# Mutating a nanobody against an XRE-family antidote protein

The target, an XRE-family plasmid maintenance system antidote protein from Alphaproteobacteria: MVAVHPGRILKRELEARAMSANRLAIALRLPSGRITDILNGKRGISPETALRLGRYFGNEPRFWMNLQSTYELAVAEREIGEKIIAEITPDAA

The starting nanobody: QVQLQESGGGLVQAGGSLRLSCAASGNTSSIRITGWYRQAPGKERELVASITDDGETDYADSVKGRFTISRDNAKNTVYLQMNSLKPEDTAVYYCAALVSLSLVRSVPPGTPYHYWGQGTQVTVSS

The two are predicted to dock like this:
């Protein structure tokens, strides 16, 4: 599974708008360090951050939560997927 | 509004190659990421490859080294070159696009992508 951190999507959007991370942080009423960490892939998007982004950009917060959950599953599959397949037998019909 | 149309699918023998095309129309300058998904019968869609509007690519482990995603900006077309095809690559292949946040308020459940093509069948016979 391909892993795309939600911060990459947000970073590309800011670049297209010529908007700084600091300007976004002020608009969202969040610490600028949190925004920078998200943009650099060091921090995930929490439900609170998704709500603030949704309000600011006019998108449903679910957009951000979908990106985050897809990323988290992709990373987890890469890290422990083979172990899980080896350890757990699917429930047969 | 963005419209996506896949083409290039078909029947091919194992070991063969196909090149899929995803032609975009409408507000194509708004596209930030284009991805290829596939769905085999009875399975969930899986992301196969993606390319950003600035050219960064990523691939599923199952296709690395065999598939190459590329973009022709002049034609607003994203390609998936599929080499060394295997029967397990048999699926409907979908093109999907994630666009600028200012253009779409919501996404389909379970995916981050805003727009989807109709799909093109790829069948790899042994």
């Amino acid at each position: 599974m391909v892993a795309v951190h939600p911060g990459r999507i947000l970073k590309r959007e800011l670049e297209a708008r010529a908007m700084s991370a600091n300007r976004l942080a002020i608009a969202l009423r969040l610490p600028s360090g949190r925004i920078t960490d998200i943009l650099n892939g060091k921090r995930g998007i929490s439900p609170e951050t998704a709500l603030r982004l949704g309000r600011y950009f006019g998108n449903e917060p679910r957009f951000w939560m979908n990106l985050q959950s897809t990323y988290e599953l992709a990373v987890a599959e890469r890290e422990i997927g083979e172990k899980i397949i080896a350890e757990i037998t699917p429930d047969a019909a | 509004q963005v419209q996506l149309q896949e083409s290039g699918g078909g029947l091919v023998q194992a070991g063969g190659s196909l090149r899929l095309s995803c032609a975009a129309s409408g507000n194509t300058s708004s596209i930030r990421i284009t991805g290829w998904y596939r769905q085999a019968p009875g399975k969930e869609r899986e992301l196969v490859a993606s390319i950003t509007d600035d050219g960064e690519t990523d691939y599923a482990d199952s296709v690395k080294g065999r598939f190459t995603i590329s973009r022709d900006n002049a034609k607003n077309t994203v390609y998936l070159q599929m080499n060394s095809l295997k029967p397990e690559d048999t699926a409907v292949y979908y093109c999907a696009a994630l666009v600028s946040l200012s253009l779409v308020r919501s996404v389909p459940p379970g995916t981050p992508y805003h727009y989807w093509g109709q799909g093109t069948q790829v069948t790899v016979s042994s």

The site centered on target helices carrying hydrophobic I9, F57, F63, W64 and L67 alongside charged R8, R12 and E13. The binder's CDR3 covered much of this surface and reached the target's G58–E60 loop. Its CDR2 formed salt bridges with R8 and R12, and met the N-terminal tail at V2.

Every structure and effect on binding described here came from computation, with no experiment behind it. Residues are numbered sequentially along each chain, without an antibody numbering scheme. Mutations are always in the binder.

## P108→Q

P108, in CDR3, only grazed the target's N66. The predicted verdict on glutamine here was neutral, and proline stayed. Q108 was just as peripheral, which probably explains the indifference.

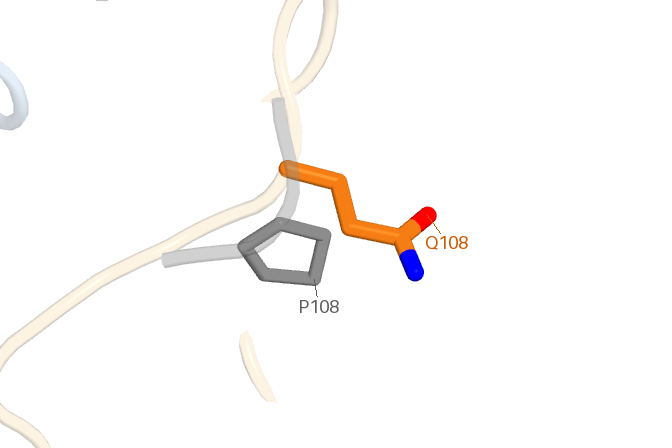
P108→Q, with no target residue near enough to draw; close-ups show old side chains in gray, new ones in orange and target residues in blue. The close-ups each come from a single predicted structure, whose polar contacts are dashed; only those that persist from model to model count as bonds in the text.

## L98→I

L98, in CDR3, rested against the target's I9. With isoleucine, predicted affinity fell, and the mutation was dropped. No reliable pose emerged, so the cause is uncertain, though branching nearer the backbone may fit this spot poorly.

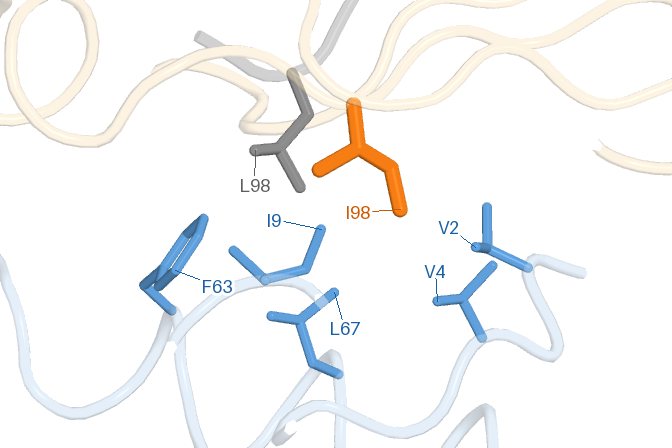
L98→I among target V2, V4, I9, F63 and L67.

## L101→I

CDR3's L101 packed against target E13, F57, F63 and W64, and its backbone hydrogen-bonded to E13. Isoleucine sent predicted binding upward, giving a new best design so far.

I101 kept those packing partners and added N59, though the backbone bond was not seen. Hydrogen bonds also appeared from binder D58, S102 and T111 to target A3, R17 and N66, respectively. Isoleucine's shape may seat the loop better against this aromatic patch.

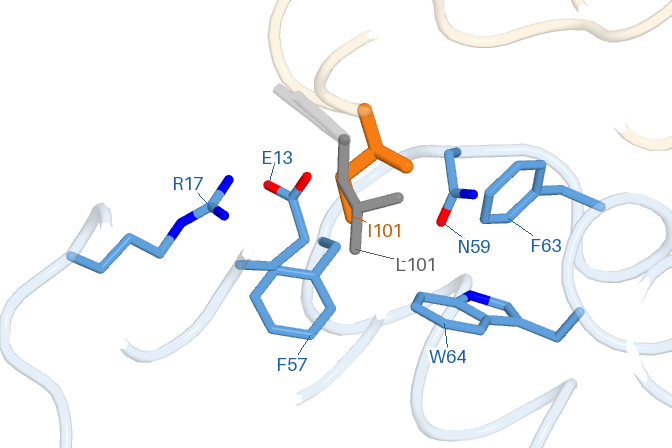
L101→I with target E13, R17, F57, N59, F63 and W64.

## D58→N and I101→L

D58, in CDR2, touched target V2 and hydrogen-bonded to the backbone of A3, while I101 occupied the aromatic patch. Placed in the best design so far, this pair shifted predicted binding unfavorably and was discarded. The mutant had no trustworthy pose. Undoing the earlier gain at 101 could account for the decline, leaving the role of N58 unclear.

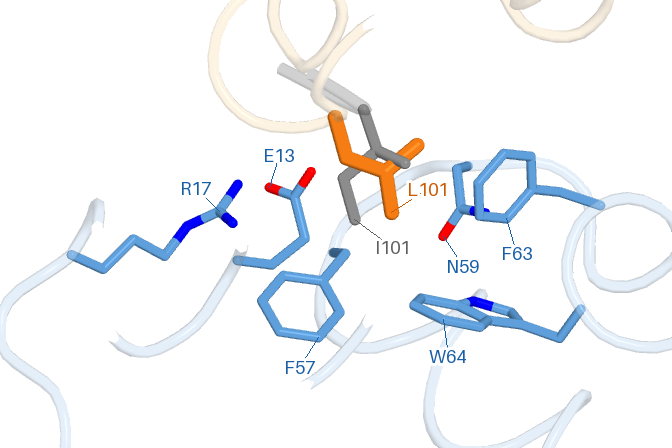
I101→L beside target E13, R17, F57, N59, F63 and W64.

## R32→W

R32, in CDR1, formed a salt bridge with target E13. For tryptophan, the computed verdict was favorable, and it was carried forward.

W32 lay against target I9, R12 and E13. Covering that helix face with a broad ring apparently outweighed losing both the salt bridge and the bond from binder S102 to target R17. Removing a positive charge near the target's R12 may also have helped.

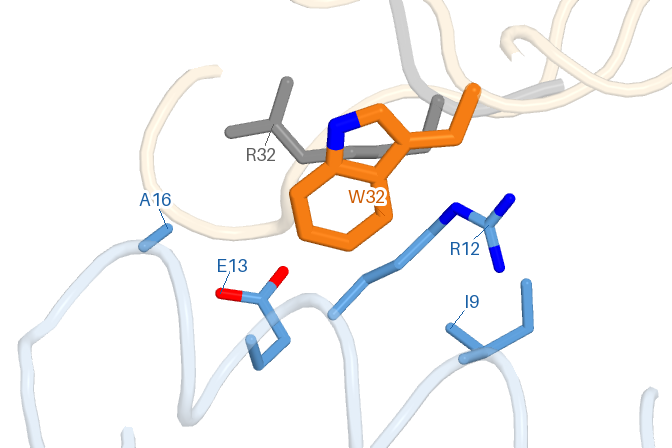
R32→W against target I9, R12, E13 and A16.

## E56→S and V107→S

CDR2's E56 made a salt bridge with target R8, and CDR3's V107 leaned on F63. With serine at both positions, modelled affinity rose, and both were kept.

S56 held R8 through a hydrogen bond. S107 still touched F63, but also hydrogen-bonded to N66 and, through its backbone, to E60 and R62. Nearby, binder P108 gained a backbone bond to N66, while S106 lost contact with E60. A small polar residue plausibly suits this rim of the hydrophobic patch, although neither serine was tested alone.

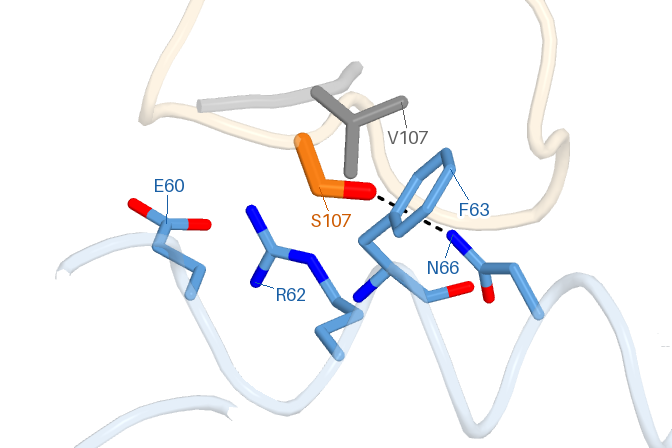
V107→S with target E60, R62, F63 and N66.

## T111→S

T111, in CDR3, hydrogen-bonded to target N66 through its backbone. Serine moved predicted binding in neither direction, so threonine remained. S111 made the same bond, suggesting that threonine's methyl group mattered little.

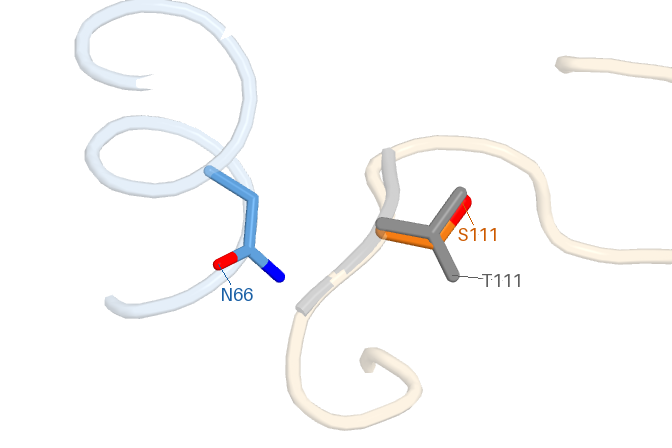
T111→S next to target N66.

## S56→Q

S56 was hydrogen-bonded to target R8. Glutamine left expected binding about where it was and was not adopted. Q56 packed against R8 instead, while binder T52 picked up a hydrogen bond to it. CDR2 seemed to have several comparable ways of holding this arginine.

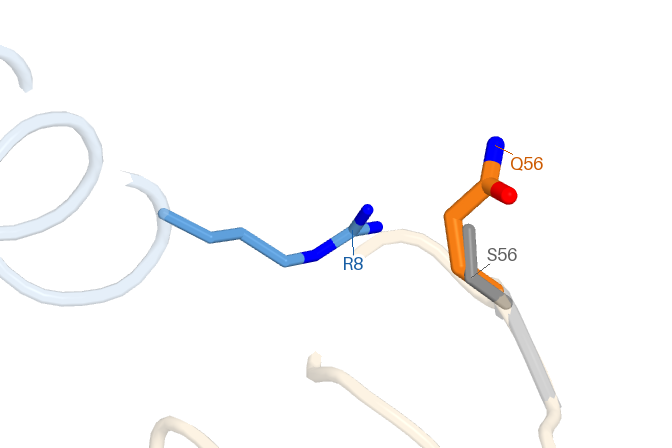
S56→Q next to target R8.

## S102→L and R105→F

In CDR3, S102 only brushed target E13 and R17. R105 followed the target's loop, bonding to the F57 backbone, packing against N59 and pairing backbones with E60. The predicted verdict on this double mutant was strongly unfavorable, and it was rejected.

L102 packed against R17, but F105 found no lasting contact, and binder S107 lost its hold on E60, R62 and F63. This stretch of CDR3 seems to have come loose, though the blame cannot be pinned on one mutation.

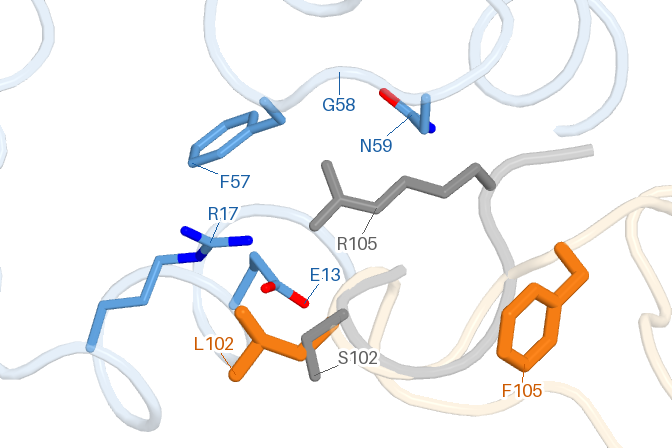
S102→L and R105→F near target E13, R17, F57, G58 and N59.

## W32→Y

In the best design so far, W32 covered target I9, R12 and A16. With tyrosine, predicted affinity held steady, and tryptophan was retained. Y32 packed against I9, R12 and E13 and hydrogen-bonded to E13. Either aromatic ring appeared able to cover this helix face.

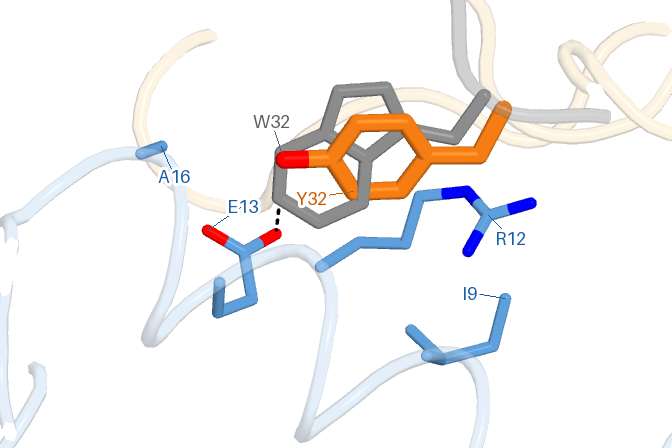
W32→Y against target I9, R12, E13 and A16.

## I101→L

I101 sat against target E13, F57, N59, F63 and W64. Restoring leucine, this time alone, pushed predicted binding downward, so isoleucine stayed.

L101 touched the same residues and added a backbone bond to E13. Farther along the loop, however, binder S107 and P108 lost their backbone bonds to target E60, R62 and N66. The side chain's shape at 101 may therefore help position the rest of CDR3.

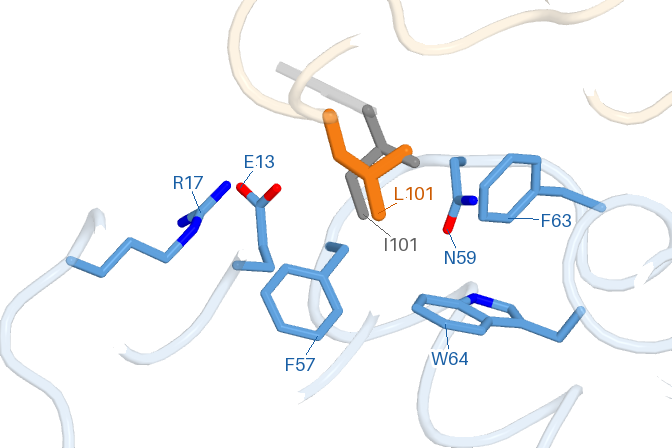
I101→L among target E13, R17, F57, N59, F63 and W64.

## D53→Q, R105→F and S107→E

CDR2's D53 formed a salt bridge with target R12. R105 ran along F57, N59 and E60, while S107 engaged E60, R62, F63 and N66. Together, the mutations shifted predicted binding sharply for the worse, and none was kept.

No dependable pose was found. Losing the salt bridge, adding a rigid ring at 105 or placing a negative charge near the target's E60 could each have contributed.

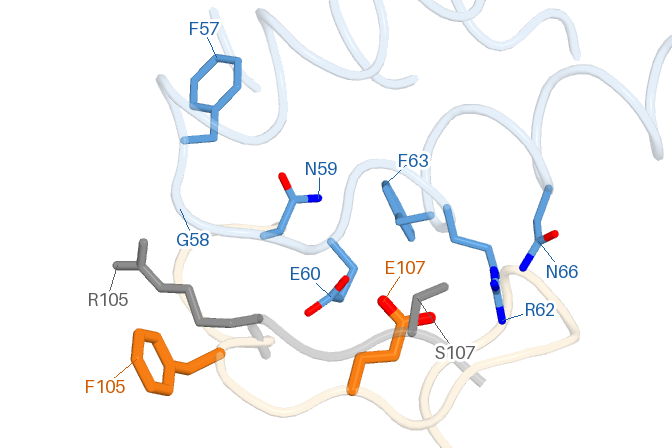
R105→F and S107→E with target F57, G58, N59, E60, R62, F63 and N66.

## D53→P and T111→L

D53 packed and paired charges with target R12, and T111's backbone bonded to N66. The computed verdict was heavily unfavorable, and the pair was dropped. Again the pose was uncertain. Proline removes the charge and constrains the backbone, either of which could hurt, but leucine's share is unknown.

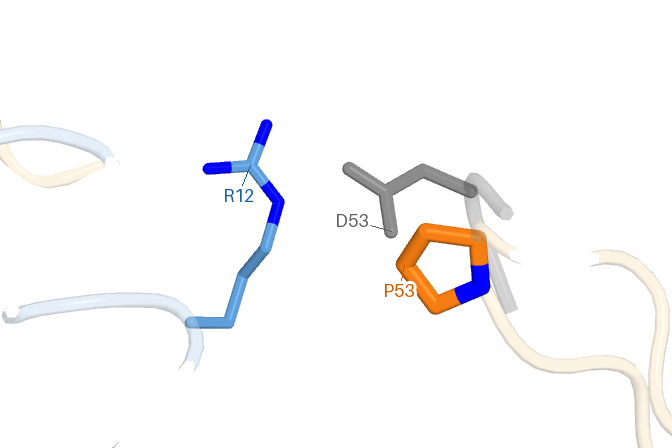
D53→P near target R12, with the mutant overlaid on the earlier design's pose.

## L98→Y

L98 now nestled against target I9 and F63. With tyrosine in its place, predicted affinity fell steeply, so leucine remained.

Y98 kept both partners and even hydrogen-bonded to E13. Elsewhere, though, binder I33 lost target I9, D54 lost its salt bridge to R8, and D58 lost its bond to A3. The larger ring probably pushed CDR1 and CDR2 out of place. Since the same-sized isoleucine also fared worse, shape seems to matter here as well as bulk.

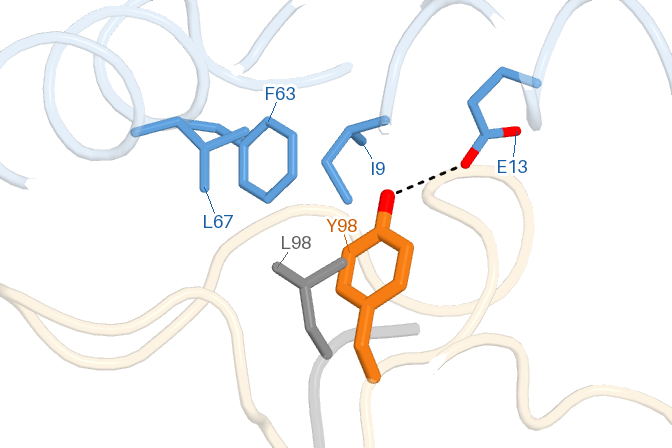
L98→Y among target I9, E13, F63 and L67.

## D58→N, I101→L and S107→G

D58 contacted target V2 and A3 and now also formed a salt bridge with R78. I101 filled the aromatic patch, with S107 bonding along its rim. Predicted binding went far downward for this mutant, which was set aside.

N58 merely packed against A3, and G107 had no stable contact. L101 stayed in the patch, but binder R105 and P108 lost backbone bonds to target E60 and N66. Leucine had already scored worse alone, and the other mutations may have compounded the loosening.

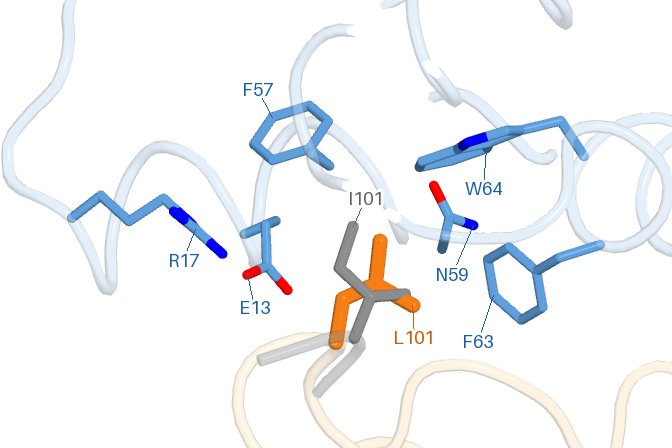
I101→L with target E13, R17, F57, N59, F63 and W64.

## D58→R, R105→K and G110→D

D58 held target V2, A3 and R78, R105 lined the F57–E60 stretch, and CDR3's G110 skimmed N66. Placed in the best design so far, the trio shifted predicted binding favorably and was kept.

R58 lay along target M1, V2 and V4, while the binder's framework residue D61 took over the salt bridge to R78. K105 preserved arginine's contacts and added G58, and binder S102 regained its bond to R17. D110 remained marginal. Broader packing on the tail may have offset having R58 near target R8 and K105 near R17, but no mutation was tested separately.

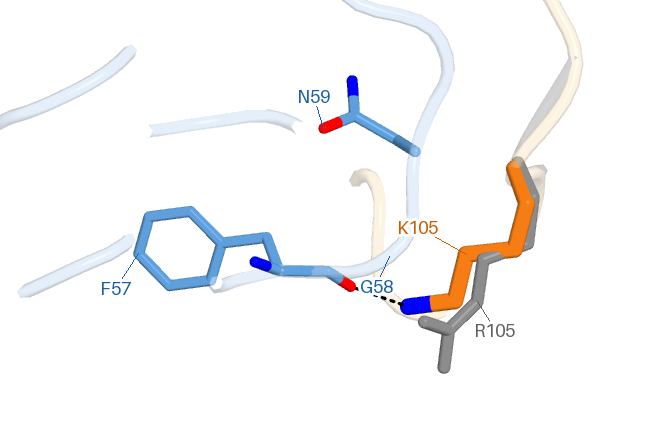
R105→K beside target F57, G58 and N59.

## What this target wants from a binder

The best design overall: QVQLQESGGGLVQAGGSLRLSCAASGNTSSIWITGWYRQAPGKERELVASITDDGSTRYADSVKGRFTISRDNAKNTVYLQMNSLKPEDTAVYYCAALVSISLVKSSPPDTPYHYWGQGTQVTVSS

It carried R32→W, E56→S, D58→R, L101→I, R105→K, V107→S and G110→D. Its predicted binding was far better than the starting nanobody's, and its interface was modelled with confidence.

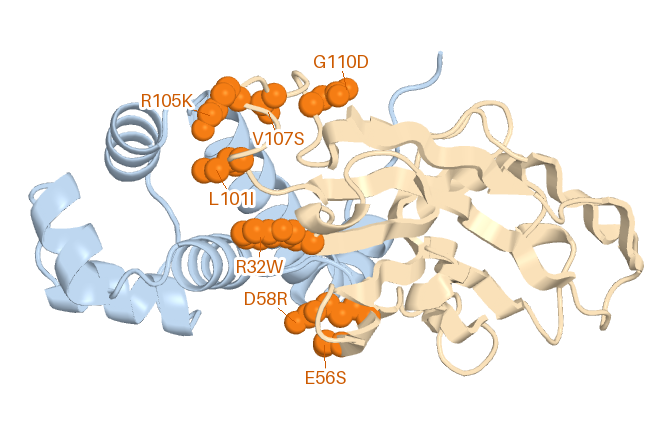
The final complex, with the target in pale blue, the binder in pale orange and side chains that differ from the start as orange spheres.

The predictions favor closely fitted aliphatic side chains at the center: isoleucine at binder position 101 against target F57, F63 and W64, and leucine at 98 against I9 and F63. At 32, they favor an aromatic ring, tryptophan or tyrosine, over the helix face around R12.

Around that core, the favored designs kept D53 and D54 paired with target R12 and R8, and a CDR3 backbone bonded to E60 and N66. They had flexible lysine or arginine at 105 and small, polar serine at 107. Arginine at 58 suited the target's tail, on evidence from a combined mutant. Positions 56, 108 and 111 tolerated the polar swaps tried individually.

The predictions argue against isoleucine or tyrosine at 98 and leucine at 101. Replacing D53, or using asparagine at 58, phenylalanine at 105, or glycine or glutamate at 107, also looks risky, though these appeared only in combinations. Above all, a new local hydrogen bond did not pay when it came with lost contacts along the binder's loops.